Side-chain swaps in a minibinder against a Thoeris anti-defense 2-like protein

The target was a Thoeris anti-defense 2-like domain-containing protein.

Target sequence: MLSNQSFGQALYAAKLGKRISREGWNGKNMFVFQRPEDKLSLKTVVQQVKSLPQSVKDFLHVNCKNENGDAIPLEDGKPVKFGAYLCMYAADGSIVNGWLASQTDMLATDWCILD

Starting minibinder sequence: GNVITLTRAEVRSSFISRAENMSPRLEDLLEKDKNGKIVLSEEVKKEFAQSRIESFLEVMKEANLVFEGSEEELKALLKEWMAEFLESFIKKLN

Backbone model:
Amino acid sequence: MLSNQSFGQALYAAKLGKRISREGWNGKNMFVFQRPEDKLSLKTVVQQVKSLPQSVKDFLHVNCKNENGDAIPLEDGKPVKFGAYLCMYAADGSIVNGWLASQTDMLATDWCILD
Amino acid sequence: GNVITLTRAEVRSSFISRAENMSPRLEDLLEKDKNGKIVLSEEVKKEFAQSRIESFLEVMKEANLVFEGSEEELKALLKEWMAEFLESFIKKLN
């Protein structure tokens, strides 16, 4: 465990798969972690990703075009990036997707890097 | 700042910890074969592995972290460790 870290130091540790927490959270067993990005082929996204609504998949398929606007096979389509995001293990034991750092969090120097 | 050199063990620990922070996309891609076993296709495994290796290398670069061995050795190790991780992950689901 490293303590007295800046937000920048803590953030890079989270990007490397570690949990981060603030001393000022006073033992509430709260921590932040990152889910990394994923980049998948358009074919995989349209044909295999189960959690996307069919209307989104249809949009992606219909708009699979070259720079001239001609339809092209999904195999040749632009890959889809699912962006990384921060999550919080909250005091009530839930995992909240989409943790937003406050100005106070970003400027704090009481960050701890956990394992 | 400072450039920090990571040992093989330190790189592996970080890479595996990061792989364990699984995206819902990996779970989305699980299939069942004709025997009901949970599988990932070889194409999907390659796409997922490549994405995670590239993003990990980018984070190392941004954080001024360098591997103690060659870049070629690092890339080979990351491929090996991702393959081992995915095999273990699938095995645990069956």

All structures and all effects of sequence changes described here were predicted by computer, not measured.

The first candidate altered the binder by M22Q/D28L, and its predicted grip loosened. Binder D28 had hydrogen-bonded to both the backbone and side chain of target S51, whereas leucine could only rest against that loop residue. Binder position 22 also traded a backbone bond to target R35 for contact with target P36. Either loss could have mattered, and the starting design remained the baseline.

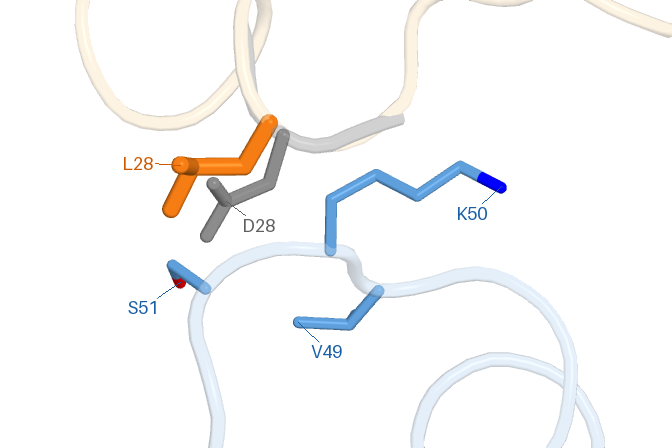
D28L beside target V49, K50 and S51, with the old side chain in gray, the new one in orange and target residues in blue. Here and below, any dashes link polar atoms that lie close in one sampled model; the text counts only contacts that most of the models share.

Against the baseline, L30Y/R52V/F56L was predicted to make a poorer binder. Valine could not keep the salt bridge from binder R52 to target D38, but the candidate could not be placed reliably on the target, so the cause stayed uncertain.

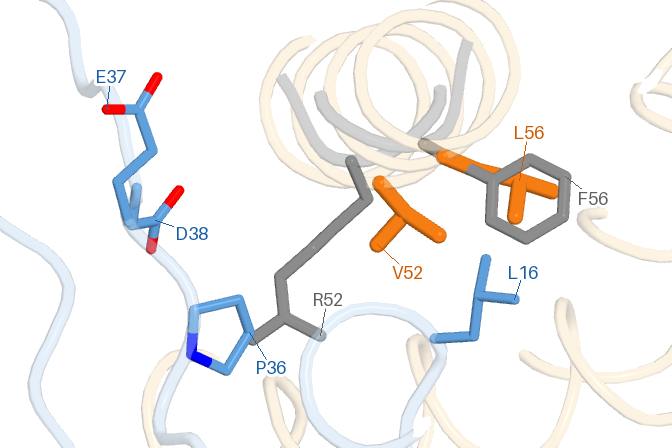
R52V and F56L with target L16, P36, E37 and D38.

L30S pushed predicted binding sharply upward and became the baseline. This binder loop position bonded to target K50 through its backbone both before and after. Elsewhere, binder S14 gained contact with target L16, binder R18 with target Q34, and binder M22 with target P36, while some packing by the second helix was lost. The small polar side chain may have let the first helix settle differently, but its own contacts did not explain the gain.

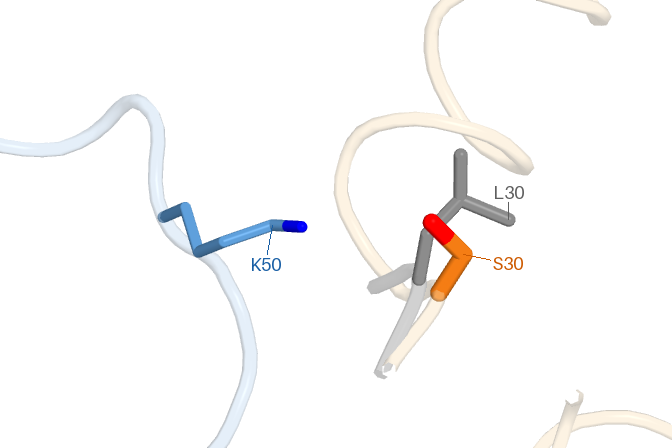
L30S next to target K50.

Candidate S51N/R52L/L65R was predicted to preserve affinity, and the baseline stood. Binder N51 kept the bond to the backbone of target K39, and binder R65 still lay against target L16. Leucine at 52 gave up the salt bridge to target D38, suggesting that this bridge was dispensable here, perhaps offset by new contacts elsewhere.

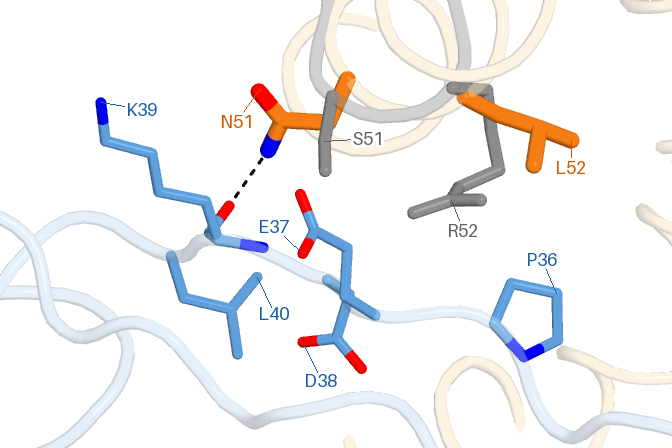
S51N and R52L along target residues P36 to L40.

Carrying D28T/R52I, the binder was expected to bind worse than the baseline. Threonine kept a backbone link to target K50 but lost aspartate's hydrogen bonds to target S51, while isoleucine lost the bridge to target D38. Since R52 had just been replaced without net cost, position 28 was the likelier cause.

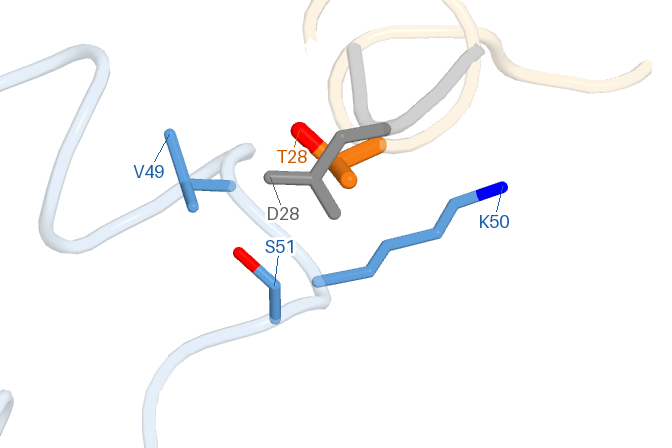
D28T with target V49, K50 and S51.

After M22A/P24D/S51H, the predicted affinity was higher, and all three swaps joined the baseline. In the binder's first helix, P24 had only grazed target R35, whereas aspartate paired with its positive charge. In the second helix, the larger H51 lay across target E37, D38 and K39. Binder A22 kept contact with target P36. Both the salt bridge and the broader packing plausibly helped, though neither was tested alone.

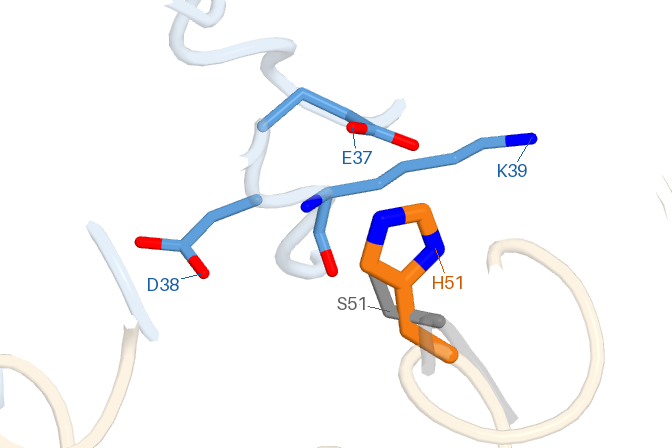
S51H with target E37, D38 and K39.

With V44T/E47Y/A63N, the binder's modelled grip loosened. The carboxylate of binder E47 had hydrogen-bonded to target S41 and T44, and the bulky tyrosine hardly reached S41. Binder N63 still touched target Y12, but nearby contacts with target K15 and L16 fell away. A new bond from binder T44 to target Q48 apparently could not compensate.

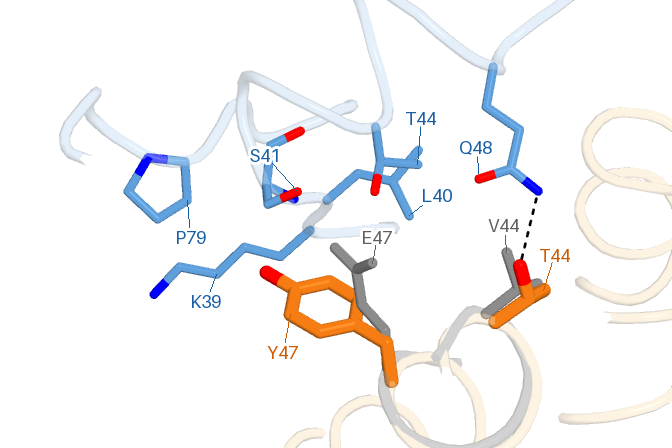
E47Y and V44T near target L40, S41, T44 and Q48.

Compared with the baseline, R25M/S30L/H51S was predicted to leave binding about unchanged, and it was not adopted. Methionine lost the polar bonds of binder R25 but still packed against target D38, L40 and F82, and added target V49. The other two swaps restored starting residues, so the earlier benefit of S30 may have depended on its surroundings, or its loss may have been masked here.

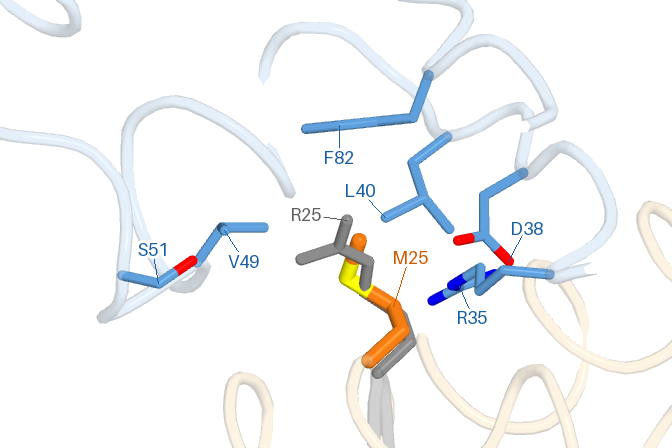
R25M among target R35, D38, L40, V49, S51 and F82.

D28T/E47Q drove predicted binding steeply downward. Binder T28 touched target K50 and S51 without any of aspartate's hydrogen bonds, and binder R25 and E27 lost their bonds to the same loop. Binder Q47 kept bonds to target T44 and the backbone of target S41, but lost the one to that serine's side chain. Weakening two polar anchors together may explain the size of the drop.

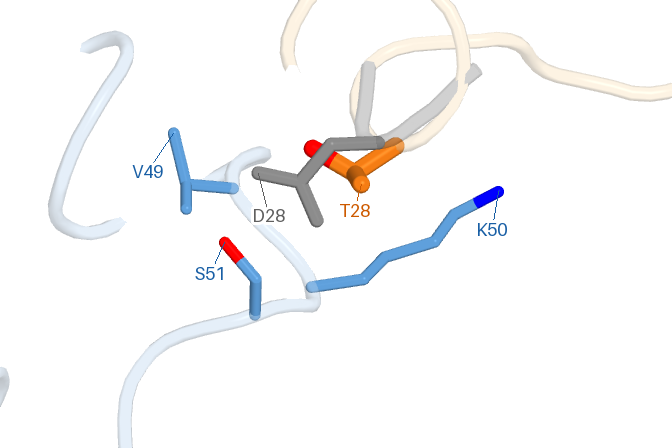
D28T beside target V49, K50 and S51.

Candidate S14T/R18N/A63E was computed to lower affinity greatly. The long R18 side chain in the binder's first helix had reached target Q34 and the backbone of target K15, and the shorter asparagine reached neither. Binder T14 lost a bond to the backbone of target L16. Binder E63 did form a salt bridge with target K15, a reminder that one attractive new contact need not improve a whole interface.

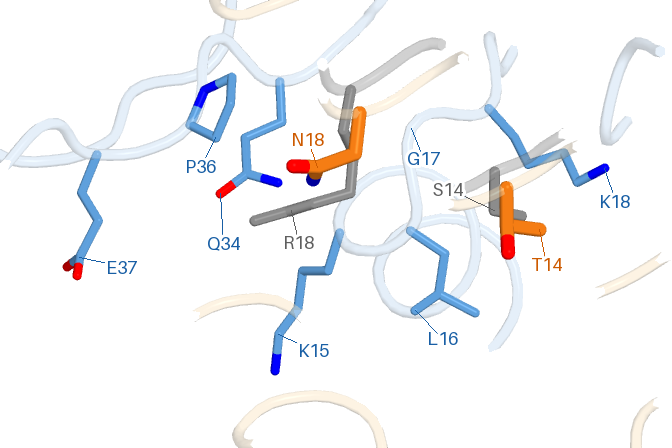
R18N and S14T with target K15, L16, Q34 and P36.

Carrying N21L/A63Q, the binder was predicted to bind better, and this became the baseline. Leucine exchanged a hydrogen bond to the backbone of target Q34 for packing across target G17, F33 and P36, a patch suited to a nonpolar side chain. At the end of the binder's second helix, glutamine reached further than alanine, bonding to the backbone of target Y12 and touching target L16. Either swap or both could have contributed.

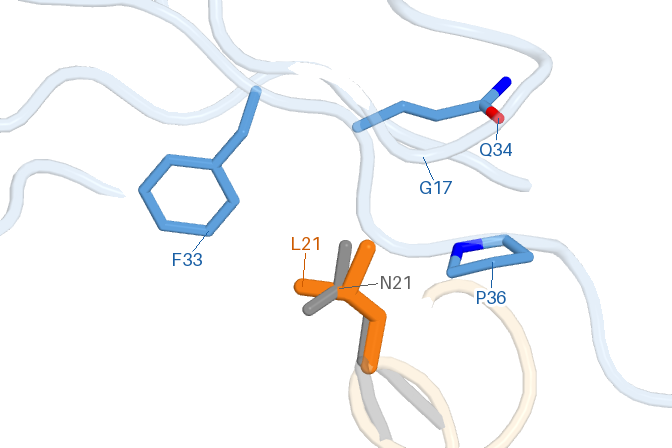
N21L with target G17, F33, Q34 and P36.

After A22D/R25W/H51K, the computed affinity was far lower. The swaps removed the salt bridge from binder R25 to target D38, put an acid near that same aspartate, and replaced the histidine that had covered target E37 to K39. No dependable bound arrangement emerged, so charge repulsion and crowding were only possibilities.

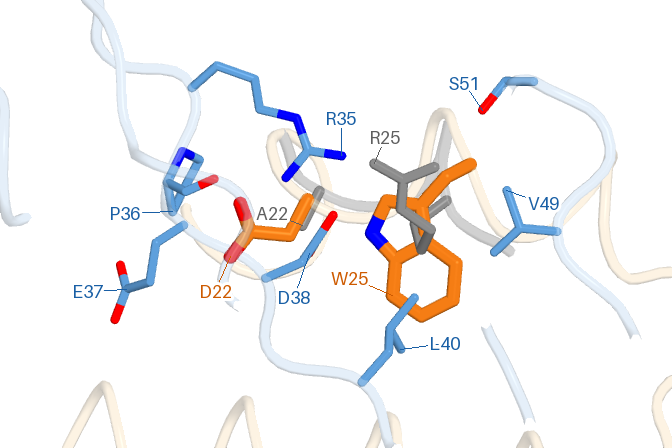
R25W and A22D laid onto the earlier design's pose, with target R35, P36, D38 and L40.

The binder was next altered by A22E/S30T/Q63D, and its predicted grip loosened greatly. Binder E22 might have been repelled by target D38, and binder D63 might have been too short to copy glutamine's contacts with target Y12 and L16. Again, the modelled complex was too uncertain to tell.

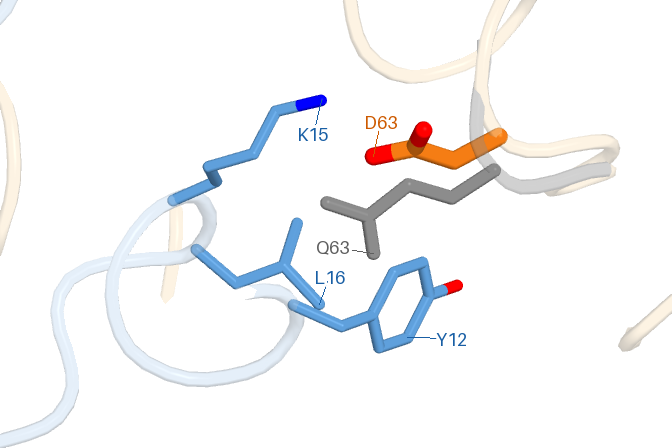
Q63D beside target Y12, K15 and L16.

Against the baseline, R25T/S30A/K45L was predicted to bind about equally well, and it was not carried forward. Binder T25 hydrogen-bonded to target R35 and D38 and still touched target L40, apparently standing in for arginine. Binder A30 kept the backbone bond to target K50, and binder position 45 had no lasting target contact with either side chain.

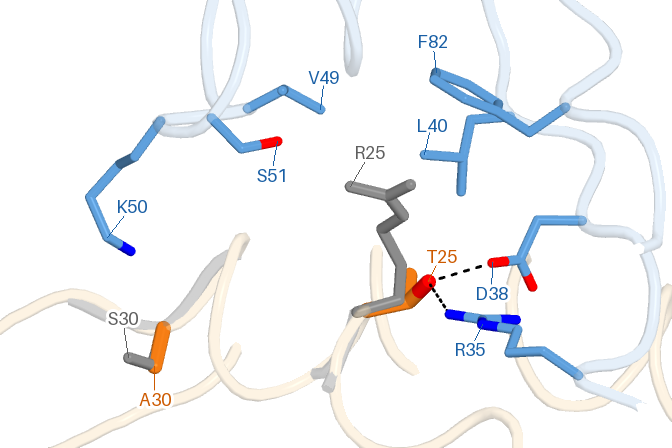
R25T and S30A with target R35, D38, L40 and K50.

S17D/R18A/E43I pushed expected binding downward. Alanine removed the bond from binder R18 to the backbone of target K15, along with its packing against target L16. Binder D17 traded a bond to the backbone of target G17 for a salt bridge with target K18, while binder position 43 stayed at the fringe. As with R18N, losing arginine's reach was a plausible cause.

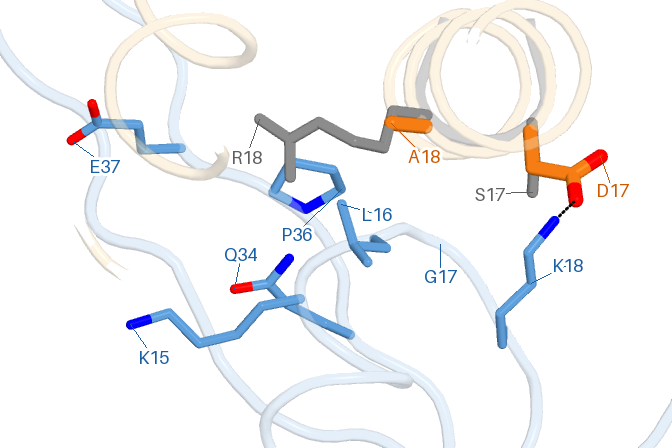
R18A and S17D near target K15, L16, G17, K18 and P36.

Candidate A22G/R25K/E27W came out as affinity-lowering in the prediction. Lysine kept the packing of binder R25 but not its bonds to target D38 and S51, and binder W27 kept a backbone bond to target K50. Methionine at 25 had lost the same bonds without net cost, so the contacts gave no clear answer. Glycine may have destabilized the binder's first helix.

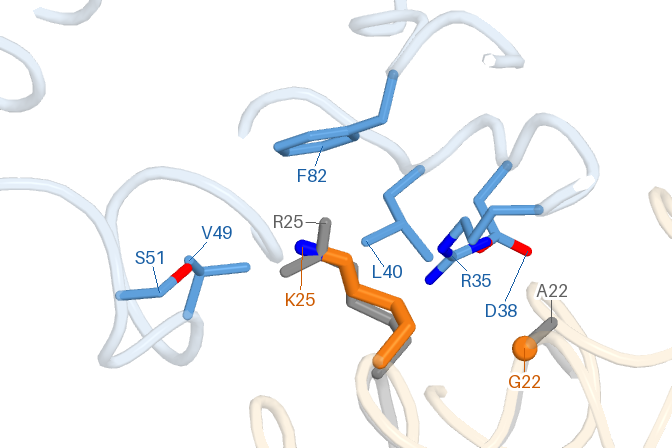
R25K and A22G with target R35, D38, L40, S51 and F82.

Carrying Q63N alone, the binder was predicted to bind worse than the baseline. Asparagine has the same amide on a side chain one carbon shorter. It still touched target Y12 but lost the bond to that residue's backbone and the contact with target L16, and binder E62 lost its salt bridge to target K15. Reach therefore seemed to matter here.

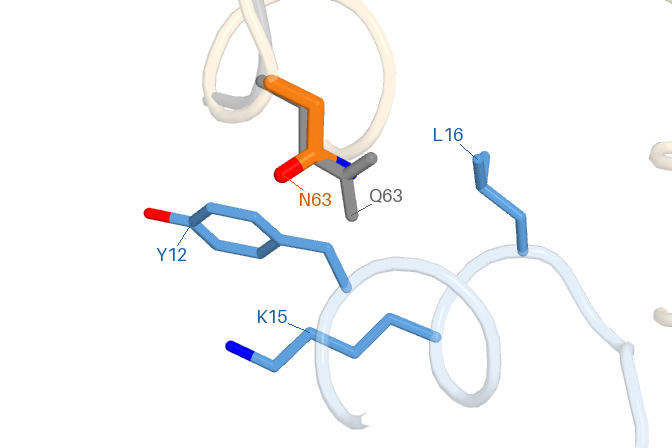
Q63N with target Y12, K15 and L16.

The best design overall carried N21L/M22A/P24D/L30S/S51H/A63Q. It was predicted to bind far better than the starting design, with a confidently modelled interface.

Final sequence: GNVITLTRAEVRSSFISRAELASDRLEDLSEKDKNGKIVLSEEVKKEFAQHRIESFLEVMKEQNLVFEGSEEELKALLKEWMAEFLESFIKKLN

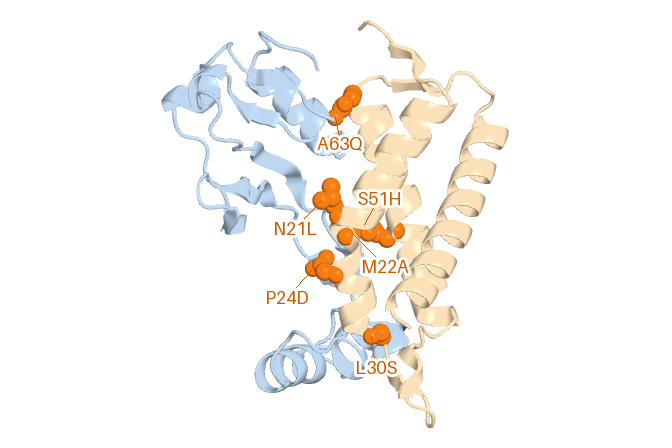
The whole final complex, with the target in pale blue, the binder in pale orange and side chains that differ from the start as orange spheres.

The predictions favored a binder whose two helices offer hydrogen bonds to the target's exposed backbone and loops. On the first helix, that meant a long arginine at 18 reaching target K15 and L16, a nonpolar leucine at 21 against target F33 and P36, alanine at 22, an acid at 24 facing target R35, and aspartate at 28 bonding to target K50 and S51. On the second, it meant glutamate at 47 for target S41 and T44, histidine at 51 across target E37 to K39, and glutamine at 63 for target Y12 and L16. Only Q63 and the loop residue S30 were supported by single swaps, and serine's advantage was not evident in every combination.

Binder positions 25 and 52 looked more forgiving, since some candidates replaced those arginines without predicted cost. The predictions disfavored shortening Q63, and they went against every candidate that replaced R18, D28 or E47 or put an acid at 22 or 63, although those changes always came with other swaps.